The target is a CBS domain-containing protein from unclassified Acidobacteriota: MEAYISSVTAKRSTKQSSAGFCRRFRMSEETLVKDVMSSPVITISAQSELLDVALLMRQSGIRHVLVMEGERLVGVLTDRDMQRCAPSRLVPITQEEYNAVFENTSVERVMTRDPRTIQPQAKLLDAIAAFQEMRHGCLPVVDAGRVVGILTRWDLLEAFRQTLLGLPISRPASLQR

The starting design is a 74-residue minibinder: MDLEEQYREGRRLMRQMLRNGSSVEQRERFRDWLRAYVARLEALPERTPKQEDRLARARGNLELSEENLRAAAA

The two are predicted to dock like this:
């Protein structure tokens, strides 16, 4: 069953020797935010409604959405923010009442405003320090006033996993959040 | 149908995709709806602020919908 990814015997004889000696060149204090961040970024307008966000998150498989007014970053909205807006299961409501919350509530009423940002050239260590001070798990990456990416706790965990495995920091898939 | 009814049709399609998952067929229906709605709003000689907002949102959703469908075809 050579289809199994974990078939070490079949692939170790040649590839592992070469790669093993390069493992010393991994994530370091010089690693930059842009080396780890997700790009391009998925955004939504501040005037959108929660129904738009719910579909966007579902279709794109994302949990963090940057909220824009034109080209200006004004907020962040997460799947946890969406959950807090959902009616409690302990309160009996009709399906119509449930739907109305998502159709009549704008993103800007729910989003976290004026999120902390970071530059793509910043050290990844500075981003880690920022995450330790923050209550939510994403940092919009802004360069010269423009959003160029997003850095999430998941991106950090993936970079750390690559480092523990002795792998170089590779371009992220960008689509996992 | 008038513009408001067309808008409500789009909202119904979105709810269906959230409730039932989004098959390729459902995503294609929504993309086709988006194309038609965007074209209709763009053809208006003047748009209200509400219509401008809806147009901006529909354009964004269309771009994402087309990108999503391209990825599924690969």
């Amino acid at each position: 069953m050579e289809a199994y990814i974990s078939s070490v015997t079949a692939k170790r004889s040649t590839k592992q020797s070469s790669a093993g000696f390069c493992r010393r060149f991994r994530m370091s204090e010089e690693t930059l935010v842009k080396d780890v961040m997700s790009s391009p970024v998925i955004t939504i307008s501040a005037q959108s409604e929660l129904l738009d966000v719910a579909l966007l998150m579902r279709q794109s498989g994302i949990r963090h959405v940057l909220v824009m007014e034109g080209e200006r970053l004004v907020g962040v909205l997460t799947d946890r923010d969406m959950q807090r807006c959902a009616p409690s299961r302990l309160v009996p409501i009709t399906q119509e009442e449930y739907n109305a919350v998502f159709e009549n509530t704008s993103v800007e009423r729910v989003m976290t405003r004026d999120p902390r940002t970071i530059q793509p050239q910043a050290k990844l260590l500075d981003a880690i320090a920022a995450f330790q001070e923050m209550r939510h798990g994403c940092l919009p990456v802004v360069d010269a006033g423009r959003v160029v990416g997003i850095l999430t706790r998941w991106d950090l965990l993936e970079a750390f996993r690559q480092t523990l495995l002795g792998l170089p920091i590779s371009r992220p898939a960008s689509l996992q959040r | 149908m008038d513009l408001e009814e067309q808008y409500r049709e789009g909202r119904r399609l979105m709810r269906q995709m959230l409730r039932n998952g989004s098959s390729v067929e459902q995503r294609e229906r929504f993309r086709d709806w988006l194309r038609a709605y965007v074209a209709r709003l763009e053809a208006l000689p003047e748009r209200t602020p509400k219509q401008e907002d809806r147009l901006a949102r529909a354009r964004g959703n269309l771009e994402l919908s087309e990108e999503n469908l391209r990825a599924a075809a690969a």

The site centers on a helical stretch of the target, where Leu51, Ala54, Leu55 and Leu56 offer a hydrophobic surface. Acidic Glu49, Asp52 and Glu103 lie around it, with Arg58, Gln59 and Ser60 toward one end. The binder meets it mainly with its first and third helices.

Every structure here is computed, and each change in binding reflects how a structure prediction model rates the interface, with nothing measured. We compare each variant with the parent sequence, the best design up to that point.

We begin with Leu64Asn, in the binder's third helix, where the leucine packs against the target's Leu56. The mutation is predicted to improve binding greatly. Asn64 keeps that contact and adds a hydrogen bond to the backbone of the target's Thr43, while the binder's Asn61 gains one to Asp52. An amide probably suits this spot because it can satisfy an exposed backbone group, which leucine cannot. This variant becomes the parent sequence.

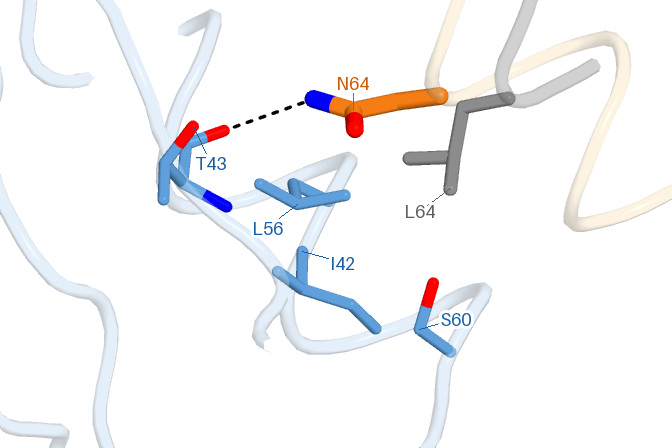
Leu64Asn near the target's Ile42, Thr43, Leu56 and Ser60, with the old side chain in gray, the new one in orange and target residues in blue. Dashes in these pictures mark polar contacts in a single prediction; the description keeps to bonds found in a majority of the models.

Next we pair Ser22Asn with Glu67Lys. The binder's Ser22, in a loop, hydrogen-bonds to the target's Gln59, and Glu67, in the third helix, only grazes Pro40. Predicted affinity is lower. Asn22 rests against Gln59 without the hydrogen bond, Lys67 finds no lasting partner, and the binder's Asp53 and Arg57 lose some packing. The missing bond may matter, but either mutation could be responsible.

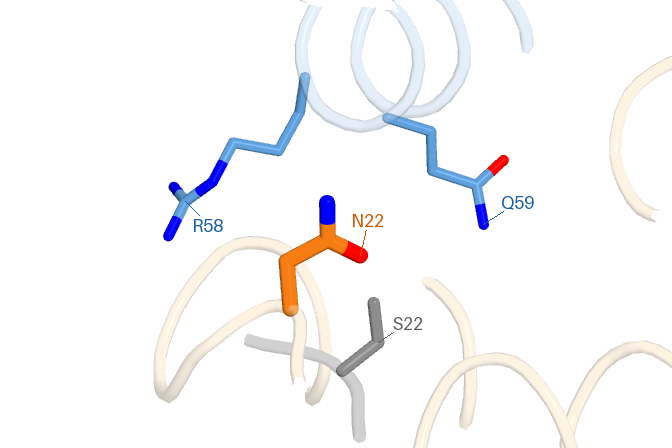
Ser22Asn beside the target's Arg58 and Gln59.

Arg57Tyr replaces a third-helix arginine that lies against the target's Ser48 and Asp52 and forms a salt bridge with Glu49. This is predicted to impair binding severely. The model cannot place the binder with confidence, so we have no new contacts to read. This acidic patch likely needs the positive charge that tyrosine lacks.

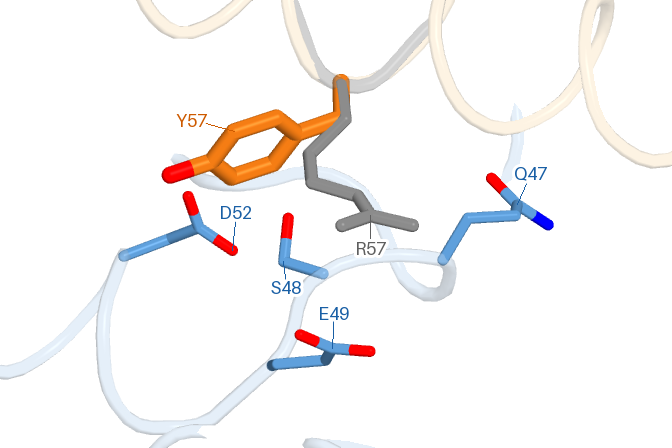
Arg57Tyr laid onto the parent sequence's pose, with the target's Gln47, Ser48, Glu49 and Asp52.

Now take Met14Leu, Ser22Gly and Asn68Arg together. Met14, in the binder's first helix, sits against the target's Leu51, Asp52 and Leu55. Ser22 bonds to Gln59, and Asn68, in the third helix, bonds to that residue's backbone. Predicted affinity falls steeply, and no reliable complex emerges. Glycine cannot make the serine's side-chain bond, but with three changes we cannot assign the blame.

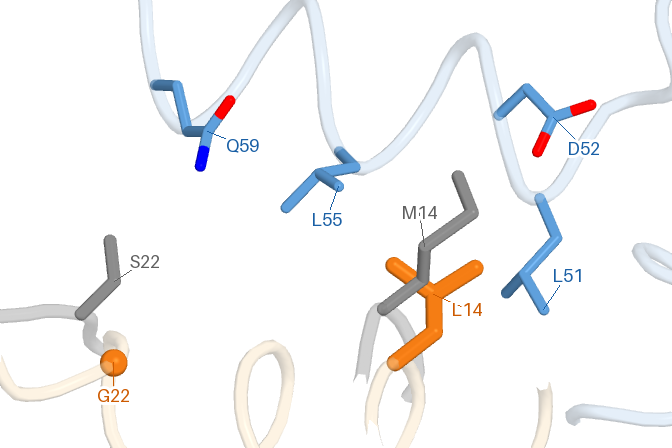
Met14Leu and Ser22Gly, with the target's Leu51, Asp52, Leu55 and Gln59.

Met14Arg changes only that methionine, the one against the target's Leu51, Asp52 and Leu55. The result is a much lower predicted affinity. Arg14 still touches both leucines and even forms a salt bridge with Asp52. However, the binder's Arg11 loses its own bridge to Asp52 and pairs with Glu103, and both Arg11 and Arg15 leave Leu51. The added arginine seems to compete with its neighbors for the same patch.

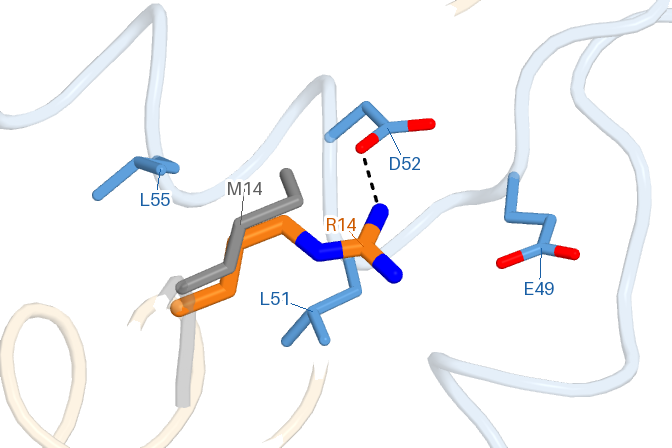
Met14Arg among the target's Glu49, Leu51, Asp52 and Leu55.

Met17Leu comes with Arg27Leu. In the binder's first helix, Met17 leans on the target's Leu55, while Arg27, in the second, just brushes Gln59. The pair is predicted to impair binding badly, and the binder's position becomes uncertain. A branched leucine may lack methionine's reach, or the arginine may be needed; this variant cannot separate the two.

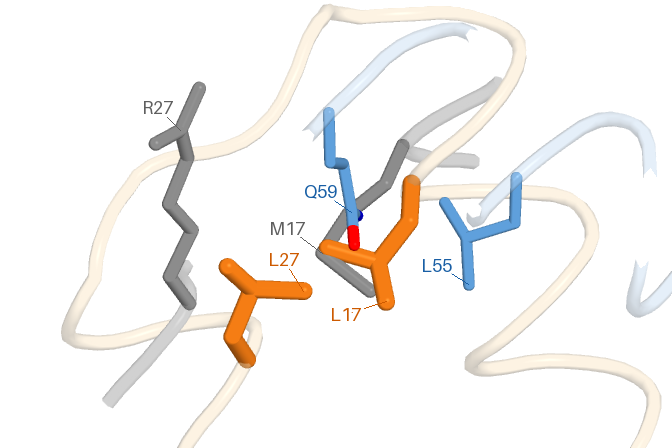
Met17Leu and Arg27Leu, with the target's Leu55 and Gln59.

With Asn61Leu, we change the third-helix residue that hydrogen-bonds to the target's Asp52. Predicted affinity drops sharply. Leu61 hardly reaches Asp52, the binder's Ser22 loses its bond to Gln59, and Asp53 and Arg57 lose packing. Leucine offers a carboxylate no hydrogen bond, and removing that anchor plausibly loosens the wider interface.

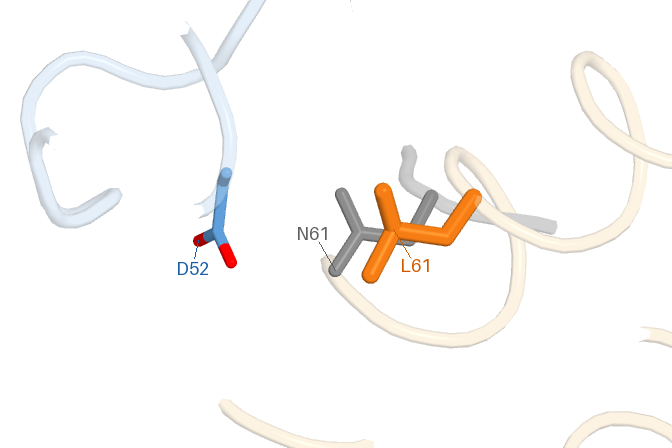
Asn61Leu next to the target's Asp52.

Asn68Glu alters the binder's link to the backbone of the target's Gln59. Here the model predicts a large loss of affinity. Glu68 merely lies against Gln59, and the binder's Asn64 loses its bond to Thr43. Glutamate cannot donate a hydrogen bond, and its negative charge may be poorly accommodated so close to the target's backbone.

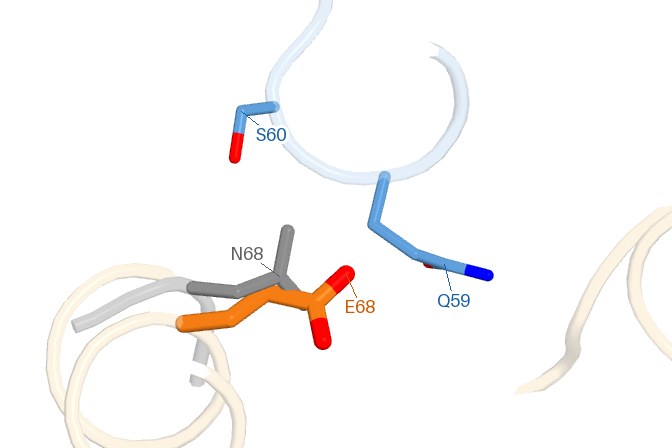
Asn68Glu by the target's Gln59 and Ser60.

Arg27Ala trims the second-helix side chain that only skims the target's Gln59. Predicted affinity is far lower, with no trustworthy placement of the binder. So faint a contact does not explain this. The arginine might contribute through its charge or by supporting the binder's own fold.

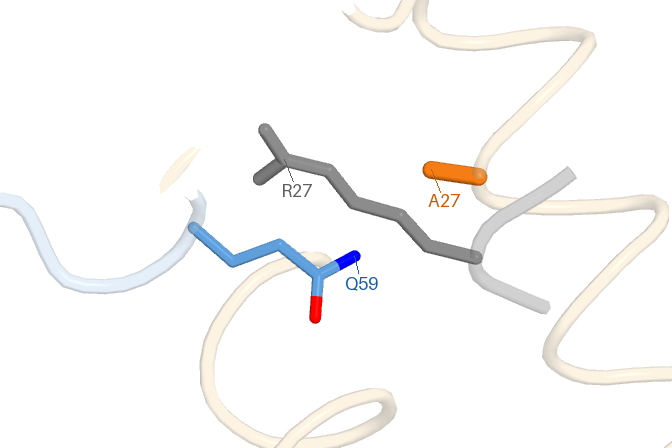
Arg27Ala near the target's Gln59.

Leu13Met and Glu67Phe arrive together. Leu13, in the binder's first helix, has no stable contact with the target, and Glu67 grazes Pro40. The combination is predicted to improve binding. Met13 stays off the target, but Phe67 settles against Pro40, Ile42 and Ser174. The binder's Arg27 now packs against Gln59, and Asn68 shifts its hydrogen bond to Ser60. An aromatic ring covering a hydrophobic patch is an appealing explanation, though neither mutation is tested alone. Both enter the parent sequence.

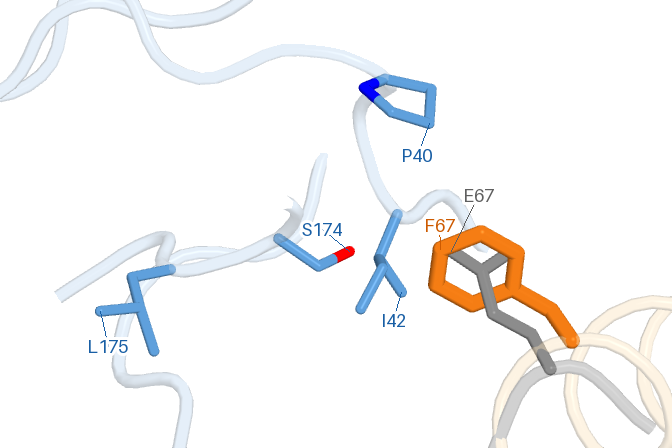
Glu67Phe with the target's Pro40, Ile42, Ser174 and Leu175.

Consider Arg11Asn with Asn64Leu. Arg11, in the binder's first helix, makes salt bridges to the target's Glu49 and Asp52 and lies against Leu51; Asn64 bonds to the Thr43 backbone and touches Leu56. Predicted affinity goes down. Asn11 contacts Leu51 and Glu103 but forms no salt bridge, and Leu64 keeps only Leu56. Both mutations remove polar interactions, so both may contribute.

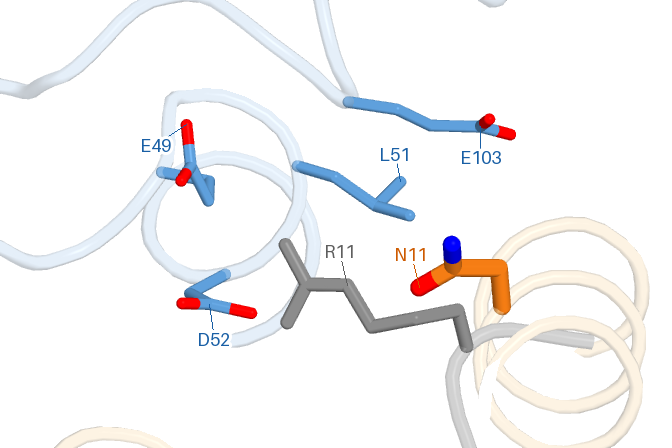
Arg11Asn amid the target's Glu49, Leu51, Asp52 and Glu103.

Arg11Leu on its own replaces the same partner of the target's Glu49, Asp52 and Leu51. It is predicted to impair binding. Leu11 touches only Glu103, the binder's Arg15 loses packing on Leu51 and Glu103, and Arg57 loses a hydrogen bond to the Gln47 backbone. Arginine apparently fits because its stem can cover a leucine while its charged tip reaches the acids.

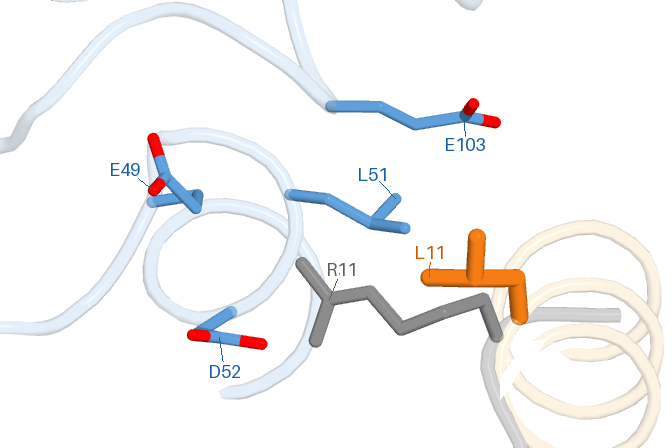
Arg11Leu, with the target's Glu49, Leu51, Asp52 and Glu103.

Arg11Lys and Arg57Phe change both binder arginines that bridge to the target's Glu49 and Asp52. Arg11 also touches Leu51, and Arg57 contacts Ser48 and the Gln47 backbone. Predicted affinity plunges, and the model settles on no dependable arrangement. Phenylalanine removes the charge at 57, as tyrosine did, which could suffice. Whether lysine can serve at 11 remains open.

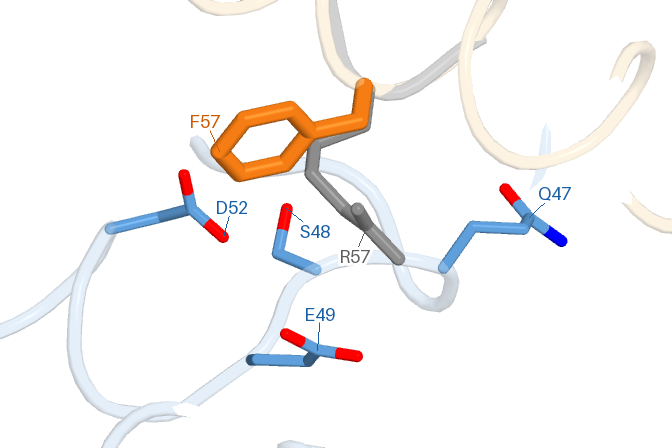
Arg57Phe laid onto the parent sequence's pose, with the target's Gln47, Ser48, Glu49 and Asp52.

Arg27Asn shortens the binder side chain that now rests on the target's Gln59. The model predicts lower affinity. Asn27 actually forms a hydrogen bond to Gln59, so the contacts do not account for the decline. As with alanine, arginine's length or charge may be what is missed.

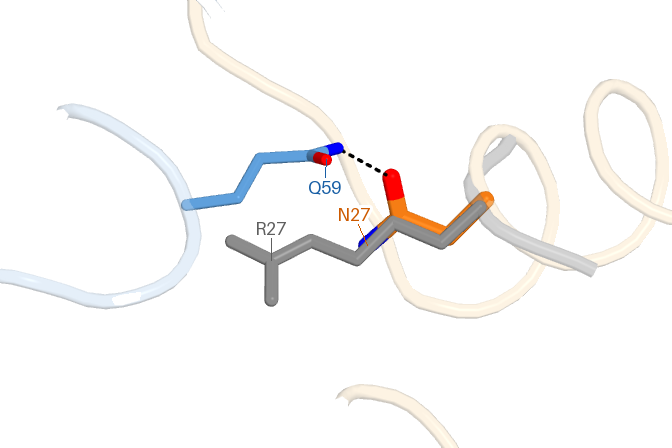
Arg27Asn beside the target's Gln59.

Now we combine Met14Gln, Asn68Leu and Ala71Glu. The binder's Met14 lies against the target's Leu51, Asp52 and Leu55, Asn68 hydrogen-bonds to Ser60, and Ala71, in the third helix, has no persistent contact. Predicted affinity is higher. Gln14 keeps both leucines and hydrogen-bonds to Asp52, Leu68 packs against Ser60, and Glu71 stays clear of the target. The binder's Phe67 trades Ser174 for Leu175. Glutamine may suit 14 by engaging Asp52 without adding a competing charge, and a hydrogen bond from 68 appears dispensable in this setting. No single mutation can take the credit, and all three are kept.

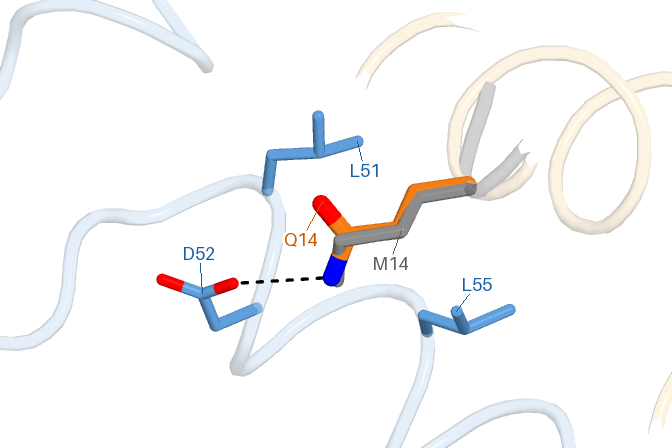
Met14Gln with the target's Leu51, Asp52 and Leu55.

That variant is the best overall, with a confidently modelled interface and a far higher predicted affinity than the starting design. It carries Leu13Met, Met14Gln, Leu64Asn, Glu67Phe, Asn68Leu and Ala71Glu.

Its sequence is: MDLEEQYREGRRMQRQMLRNGSSVEQRERFRDWLRAYVARLEALPERTPKQEDRLARARGNLENSEFLLREAAA

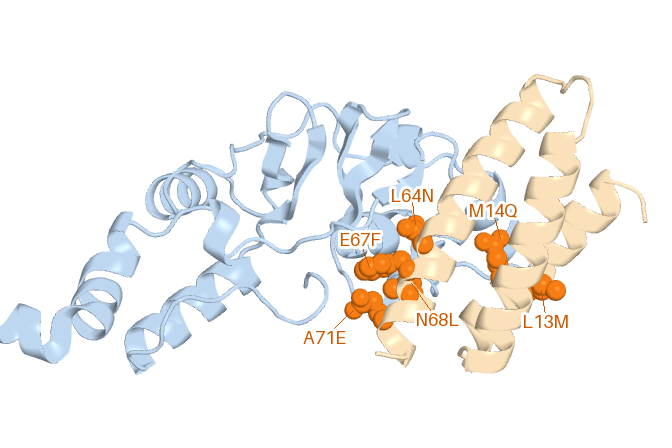
The whole final complex, with the target in pale blue, the binder in pale orange and side chains that differ from the start as orange spheres.

So what does this target want from a binder? Around its Glu49 and Asp52, the predictions favor arginines at binder positions 11 and 57, with a neutral hydrogen-bonding side chain, asparagine, at 61. Glutamine at 14 fits between Asp52 and the target's leucines, though that evidence comes from a combined change. The binder's Met17 and Leu18 cover Leu55, and Arg15 pairs with Glu103, but none of these is varied alone.

Along the rest of the site, the predictions most clearly favor asparagine at 64, facing the target's Thr43 backbone. They also favor keeping Arg27 near Gln59 and, more tentatively, Ser22. Phenylalanine at 67, over the target's Pro40 and Ile42, and leucine at 68, against Ser60, belong to favored combinations.

They argue against hydrophobic replacements at 11, 57, 61 or 64, an extra arginine at 14, a shorter side chain at 27 and glutamate at 68. In these models, a new salt bridge or hydrogen bond does not guarantee a gain, so judge each mutation by what happens to its neighbors as well.